The target is the sulfur carrier protein ThiS from Bacteroidales.

Target sequence: MVMTDVFFMYYVMKIEINGKEIVVEGDSITIGDLLSNCGIDGKGRAVAVGNRVVPKREWQEFIVEDGMKVTVIKAVCGG

Starting nanobody binder, numbered sequentially along the chain: DVQLQASGGGSVQAGGSLRLSCVASQNISDFVYMGWYRQVPGSQRERVALIFDDSEIYAGSVEGRFTISRDNAKNSIYLQMNNLKPEDSAVYYCRAYDYYNYWGQGTQVTVSS

The predicted pose of the binder on its target:
């Protein structure tokens, strides 16, 4: 028999970051906490959720939901 | 302030269909995403479906049976529920997110054997 818990209920999310599935504890997470959880330095980075670019000033407020796709890229200057 | 009005619940026999509606008091294009949730007494509220941009996400238990959709002209989202089962019985809530969470009043869905 597979025990699914040890007197605790865990909610886990599966979030795709740059095509790679990441498992995160909880039923929601901000972009800021997601980057920190994954050890991703936000300096010089741009973040999109689905097709929506999320400005850095909003990262600590934007809630990523289970099943969403996140793209983290280097911010580019000119060409 | 943002108001969400959910409707369309009711009683049906297993195998039946219902369509839930949620009308917002503002343009729904202004929300980042919206969704449908359900709650059975004594249980946590669970996400049934989420719509953002042109993408939809479904709980595994409803995939293939439920369809979320959006009509910006009517400031509404919908949940088409087909092949209903007794375990789908719950109070259904709509949610909108724009860095604040807005919840509608629930609409009861009861599916009998």
């Amino acid at each position: 028999m597979v025990m699914t818990d040890v007197f605790f209920m865990y909610y886990v999310m599966k979030i795709e970051i740059n095509g790679k599935e990441i498992v995160v504890e909880g039923d929601s997470i901000t972009i800021g906490d997601l980057l920190s959880n994954c050890g991703i330095d936000g300096k010089g980075r741009a973040v999109a959720v689905g097709n929506r670019v999320v400005p850095k000033r909003e990262w600590q407020e934007f809630i990523v939901e289970d099943g969403m796709k996140v793209t983290v890229i280097k911010a580019v200057c000119g060409g | 302030d943002v108001q969400l009005q959910a409707s369309g619940g009711g009683s049906v026999q297993a195998g039946g269909s219902l369509r839930l509606s949620c009308v917002a008091s503002q343009n729904i294009s202004d929300f980042v995403y919206m969704g449908w949730y359900r709650q059975v007494p004594g249980s946590q509220r669970e996400r049934v479906a989420l719509i953002f941009d042109d993408s939809e996400i479904y709980a595994g238990s409803v995939e293939g049976r439920f369809t979320i959709s959006r009509d910006n002209a009517k400031n509404s989202i919908y949940l088409q529920m087909n092949n209903l089962k007794p375990e789908d019985s719950a109070v259904y809530y709509c949610r909108a997110y724009d860095y604040y969470n807005y919840w509608g009043q629930g609409t009861q869905v009861t599916v009998s054997s």

All structures and binding effects described here are predicted by computation, not measured in the laboratory.

## Variant 1: D53Y

The D53Y substitution in CDR2 is predicted to destabilize the complex. The binder's Asp53 hydrogen-bonds to the backbone of target Asn51, whereas the tyrosine variant cannot be placed reliably on the target. A bulky ring may be a poor replacement for a short carboxylate so close to the target's main chain. The starting design remains the incumbent, the best design so far.

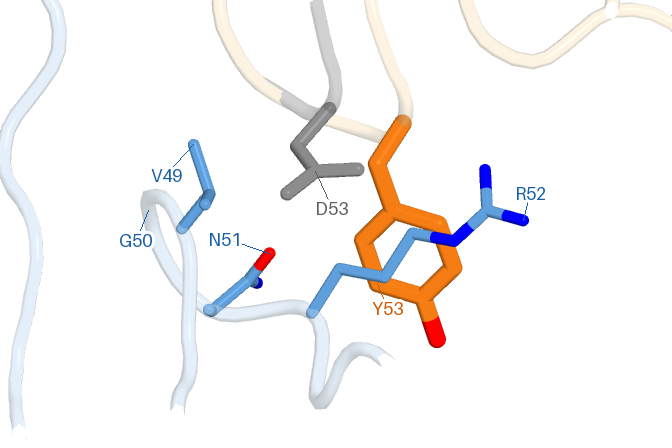
D53Y beside target Val49, Gly50, Asn51 and Arg52, with the old side chain in gray, the new one in orange and target residues in blue. Dashes in these pictures mark polar contacts in a single prediction; the text follows the consensus of the predictions, so the two can differ.

## Variant 2: F52L

With F52L, also in CDR2, the nanobody is expected to be a much stronger binder. Phe52 rests against target Gly50 and Met68; leucine keeps Met68 and meets Val49 instead of Gly50. The binder's Leu50 also trades its contact with target Glu65 for one with Met68. The branched side chain probably fits this nonpolar patch better than phenylalanine does. This variant becomes the incumbent.

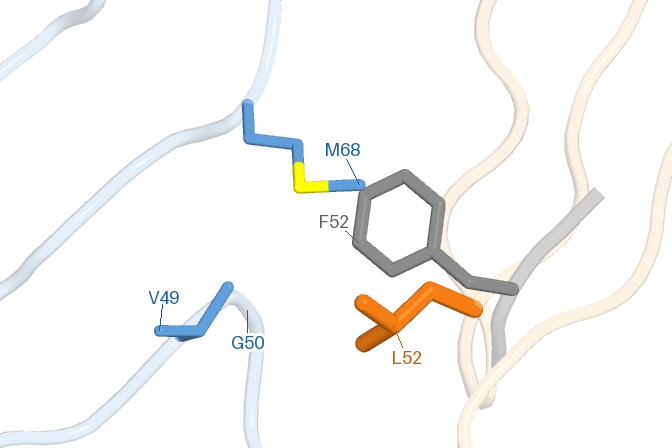
F52L with target Val49, Gly50 and Met68.

## Variant 3: I57R

Introducing I57R in CDR2 is predicted to diminish binding sharply. Ile57 lies against target Gly67 and Met68, and with arginine the model finds no dependable binding arrangement. A long, charged side chain plausibly suits this surface poorly, especially with the target's positive Lys69 nearby. Ile57 is retained.

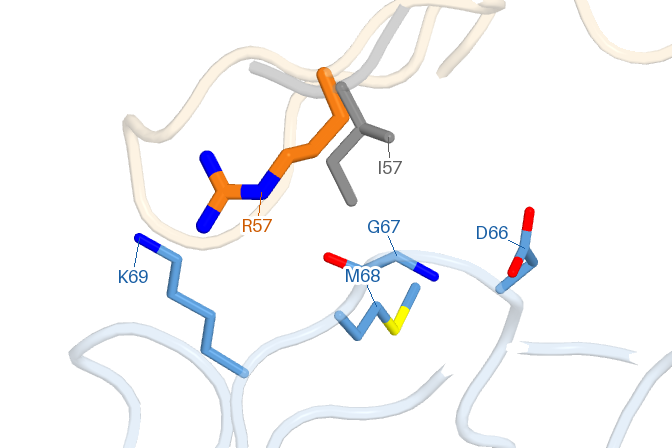
I57R, overlaid on the earlier design's pose, with target Asp66, Gly67, Met68 and Lys69.

## Variant 4: D53Q, I57W and Y99I

Combining D53Q and I57W in CDR2 with Y99I in CDR3 gives a large predicted loss. In the incumbent, Asp53 forms a salt bridge with target Arg52 and a hydrogen bond to its backbone, while Ile57 contacts target Gly67 and Met68. The binder's Tyr99 sits against target Glu58, Glu61 and Phe62, hydrogen-bonding to Glu58.

The substitutions remove a charge, add bulk and remove a hydroxyl, respectively. The resulting complex is too uncertain to interpret, and the loss cannot be assigned to any one change. None is kept.

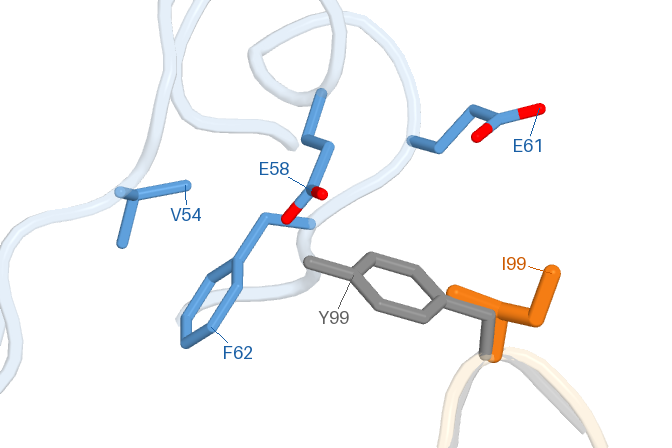
Y99I, overlaid on the earlier design's pose, with target Val54, Glu58, Glu61 and Phe62.

## Variant 5: V32I

The V32I variant, altered in CDR1, is predicted to bind more tightly. Valine and isoleucine both lie against target Arg52 and Phe62, so the partners are unchanged. Isoleucine's extra carbon may make a closer fit with the phenyl ring and the aliphatic part of the arginine. Ile32 joins Leu52 in the new incumbent.

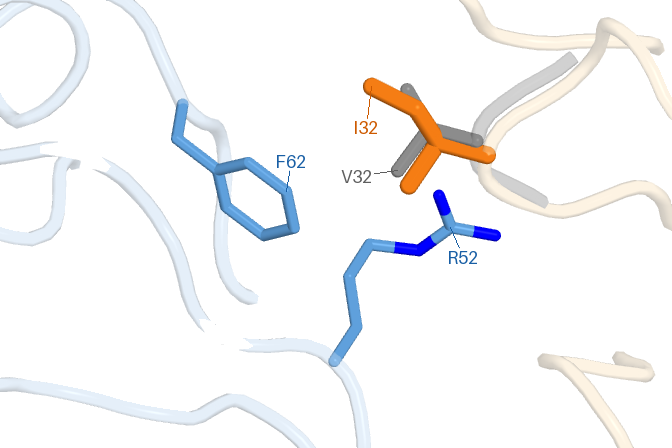
V32I with target Arg52 and Phe62.

## Variant 6: I32Y

At the same position, I32Y is predicted to destabilize the complex greatly. Tyrosine preserves the contacts with target Arg52 and Phe62 and adds a hydrogen bond to Glu58. Elsewhere, the binder's Tyr33 reaches target Phe62, and its Asp53 settles against target Asn51. These contacts do not explain the loss, a reminder that added interactions need not improve a design. The incumbent keeps Ile32.

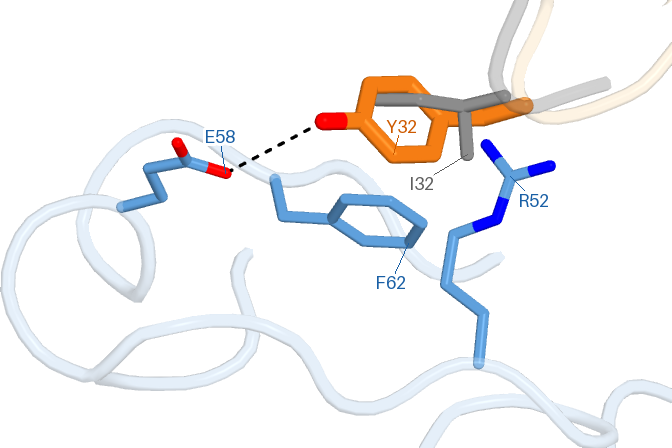
I32Y with target Arg52, Glu58 and Phe62.

## Variant 7: Y97T

The CDR3 substitution Y97T is expected to make a far weaker binder. Tyr97 hydrogen-bonds to the backbone of target Glu61 and Ile63 and also leans on Ile63. With threonine, the nanobody's position on the target becomes uncertain. Threonine has a hydroxyl too, but it is probably too short to reach the same partners, and it lacks the ring's broad surface. Tyr97 stays.

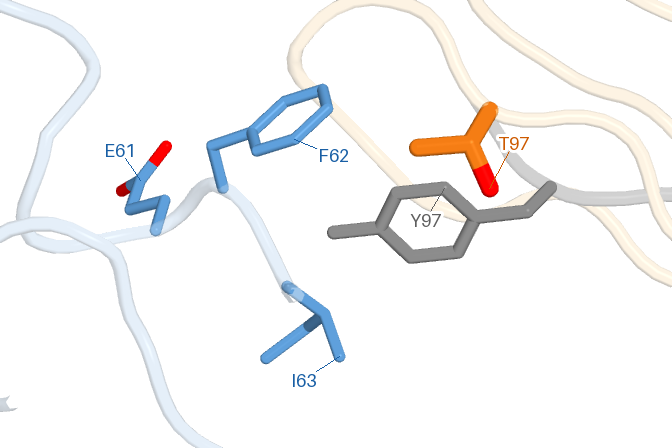
Y97T with target Glu61, Phe62 and Ile63.

## Variant 8: F31E

A large predicted loss follows F31E in CDR1. Phe31 only grazes target Arg52, and although glutamate could in principle pair with that arginine, no reliable complex emerges. So slight a contact does not account for the result; the ring may instead help support the binder's own loop. The substitution is dropped.

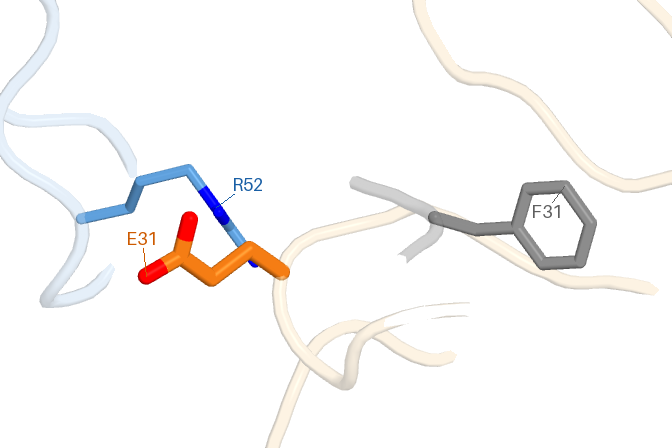
F31E, overlaid on the earlier design's pose, with target Arg52.

## Variant 9: I57R

Here I57R is made on the incumbent carrying Ile32, and the variant is predicted to bind much more weakly. As in variant 3, replacing the isoleucine that meets target Gly67 and Met68 leaves the binding arrangement unresolved. The improvement in CDR1 does not appear to make arginine any more acceptable in CDR2. The incumbent is unchanged.

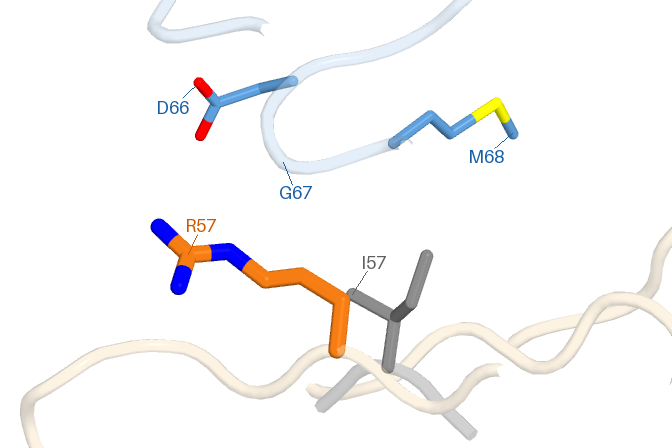
I57R with target Asp66, Gly67 and Met68.

## Variant 10: Y97M

Y97M is predicted to diminish binding severely. Methionine is long and nonpolar, but it has no hydroxyl to stand in for Tyr97 along the backbone of target Glu61 and Ile63, and the variant cannot be positioned with confidence. Taken with Y97T, this suggests that the site needs reach and hydrogen bonding in the same side chain. Tyrosine is retained.

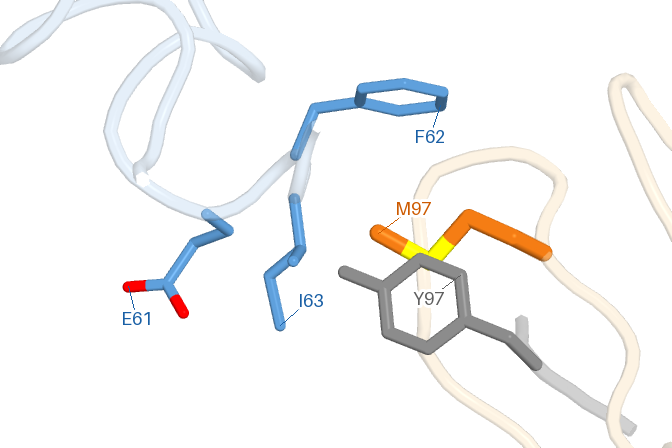
Y97M with target Glu61, Phe62 and Ile63.

## Variant 11: L52Y

In CDR2, L52Y is predicted to boost binding. Tyrosine keeps leucine's contacts with target Val49 and Met68, recovers the Gly50 contact seen with phenylalanine, and hydrogen-bonds to the backbone of Lys69. Its neighbors adjust. The binder's Leu50 shifts from target Met68 to Glu65, while its Asp53 gives up the salt bridge with target Arg52, bonds to that residue's backbone and touches Asn51.

Size alone cannot explain the preferences at position 52. Both improving residues reach target Val49, and tyrosine's hydroxyl probably supplies a further anchor that phenylalanine lacks. This variant becomes the incumbent.

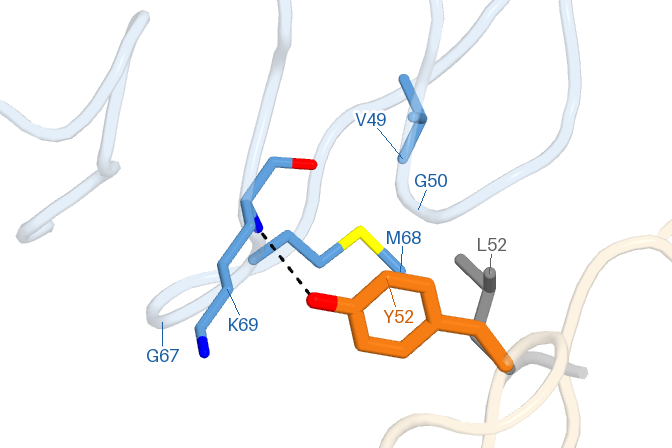
L52Y with target Val49, Gly50, Gly67, Met68 and Lys69.

## Variant 12: Y99L

The Y99L variant is expected to be a weaker binder. Leucine occupies the same CDR3 site against target Glu58, Glu61 and Phe62 but cannot make tyrosine's hydrogen bond to Glu58. The backbone of the binder's Phe31 gains a hydrogen bond to target Arg52, apparently without making up the difference. Leaving Glu58 without its polar partner is a likely cost, and the incumbent keeps Tyr99.

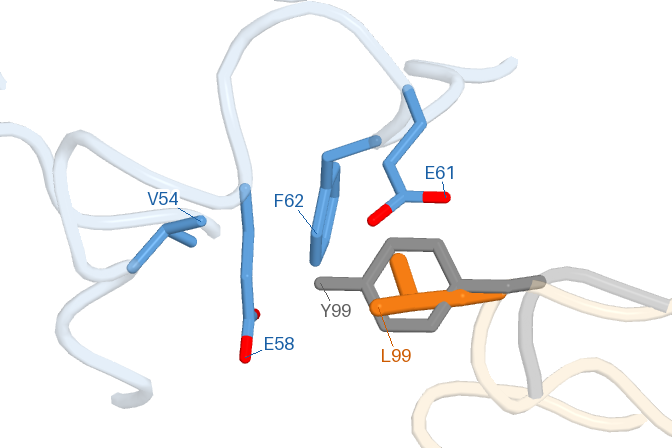
Y99L with target Val54, Glu58, Glu61 and Phe62.

## Variant 13: Y97M

On the incumbent that now contains Tyr52, Y97M is predicted to destabilize the complex severely. Once more the model cannot settle on a placement without Tyr97 and its hydrogen bonds to the backbone of target Glu61 and Ile63. The added anchor in CDR2 seems unable to replace this one in CDR3, so Tyr97 remains.

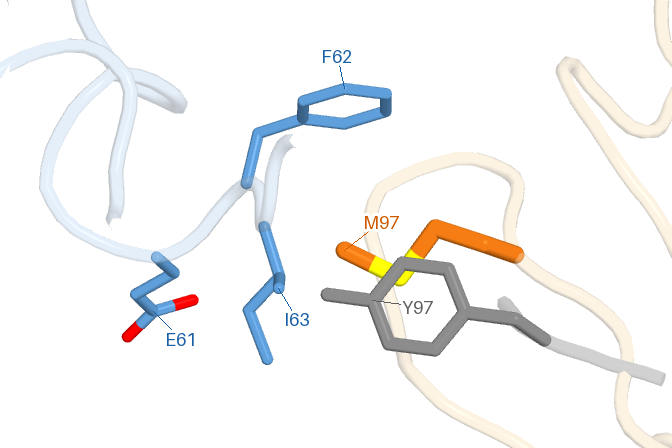
Y97M with target Glu61, Phe62 and Ile63.

## Variant 14: D30N

D30N, in CDR1, leaves predicted binding essentially unchanged. Neither aspartate nor asparagine makes a persistent contact with the target, which is consistent with the charge at this position mattering little. The incumbent retains Asp30.

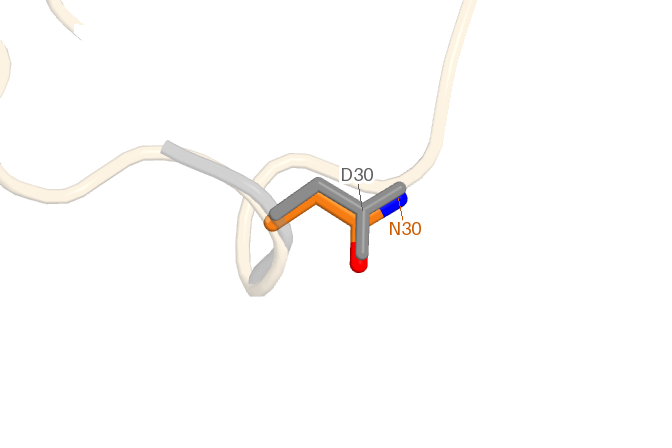
D30N, with no target residue close enough to be drawn.

## Variant 15: S29T, I32Y and Y99L

Together, S29T, I32Y and Y99L are predicted to stabilize the complex. In CDR1, Ser29 only brushes target Arg52, whereas Thr29 hydrogen-bonds to it through its own backbone, as the binder's Phe31 now does too. Tyr32 keeps isoleucine's contacts with target Arg52 and Phe62, and it both lies against and hydrogen-bonds to Glu58. Leu99 loses tyrosine's bond to Glu58 but remains against target Glu58, Glu61 and Phe62. The binder's Tyr33 and Tyr97 also gain contact with Phe62.

I32Y and Y99L each gave a predicted loss alone, the former on an earlier incumbent. One interpretation is that Tyr32 takes over as the partner of Glu58 while the smaller Leu99 leaves it room. S29T is never tested separately, however, so the credit belongs to the combination. All three substitutions pass into the new incumbent.

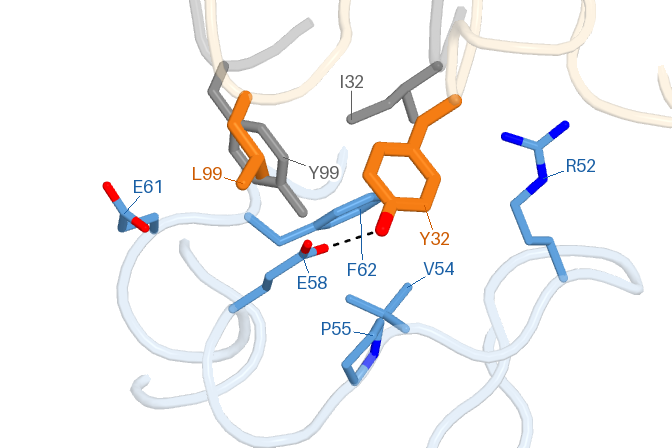
Y99L and I32Y with target Arg52, Val54, Pro55, Glu58, Glu61 and Phe62.

## Variant 16: Y33W

With Y33W in CDR1, the nanobody is predicted to bind more weakly. Tyr33 contacts target Phe62, Glu65 and Met68 and hydrogen-bonds to Glu65 and the backbone of Ile63. Tryptophan keeps only the packing against Glu65 and Met68.

The disturbance spreads. Target Glu65 loses its salt bridge with the binder's Arg95 and forms one with framework Arg47, while the binder's Tyr32 and Tyr97 stop packing against target Glu58 and Ile63, respectively. The larger ring, lacking a hydroxyl, probably cannot sustain this polar network. Tyr33 stays.

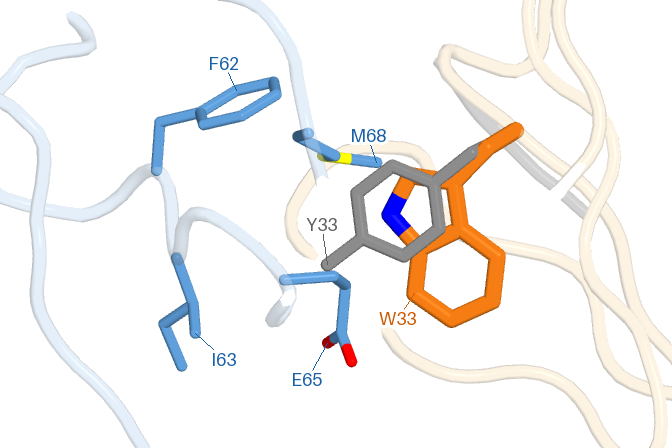
Y33W with target Phe62, Ile63, Glu65 and Met68.

## Variant 17: I57R, L99Y and Y100G

The combination of I57R, L99Y and Y100G yields a large predicted loss. Arg57 touches target Gly67 and hydrogen-bonds to its backbone, but it loses isoleucine's contact with Met68 and brings positive charge close to target Lys69. Tyr99 keeps leucine's partners and regains the hydrogen bond to target Glu58, while the binder's Tyr32 no longer packs against that glutamate. Neither tyrosine nor glycine at position 100 in CDR3 contacts the target consistently.

Arg57 is a reasonable suspect given variants 3 and 9, but crowding near Glu58 or a more flexible CDR3 could also contribute. The incumbent stands.

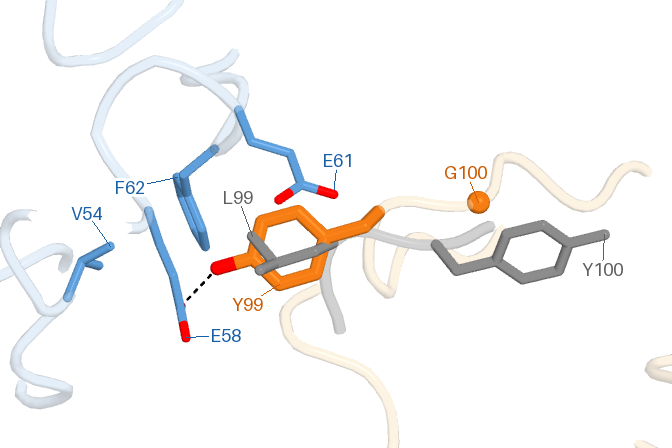
L99Y and Y100G with target Val54, Glu58, Glu61 and Phe62.

## The final design

The best design overall is variant 15, which differs from the start by S29T, V32Y, F52Y and Y99L. It is expected to be a much stronger binder than the starting nanobody, and its interface is modelled with confidence.

Final sequence: DVQLQASGGGSVQAGGSLRLSCVASQNITDFYYMGWYRQVPGSQRERVALIYDDSEIYAGSVEGRFTISRDNAKNSIYLQMNNLKPEDSAVYYCRAYDLYNYWGQGTQVTVSS

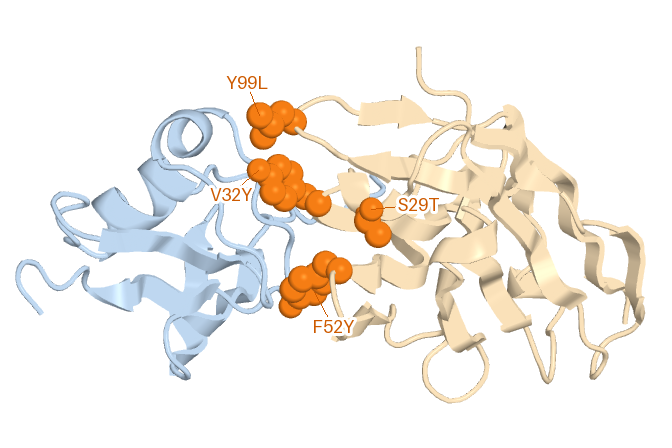
The whole final complex, with the target in pale blue, the binder in pale orange and side chains that differ from the start as orange spheres.

The predictions favor tyrosines that combine packing with hydrogen bonds to the target's backbone: binder Tyr97 at Glu61 and Ile63, Tyr33 at Ile63, and Tyr52 at Lys69. Around target Val49, Gly67 and Met68, they favor nonpolar surface, supplied by the binder's Leu50, Ile57 and Tyr52 ring.

Polar contacts border this region. Target Glu65 pairs with binder Tyr33 and Arg95, and framework Arg47 meets target Asp66. The small, acidic Asp53 of the binder engages the backbone of target Asn51 and Arg52, while the CDR1 backbone at positions 29 and 31 also bonds to Arg52. Near target Glu58 and Phe62, binder positions 32 and 99 are best chosen together: the better designs place tyrosine at one and an aliphatic residue at the other, with Tyr32 and Leu99 preferred in the presence of Thr29.

The predictions disfavor arginine at binder position 57, tyrosine at 53, glutamate at 31, tryptophan at 33, and threonine or methionine in place of Tyr97.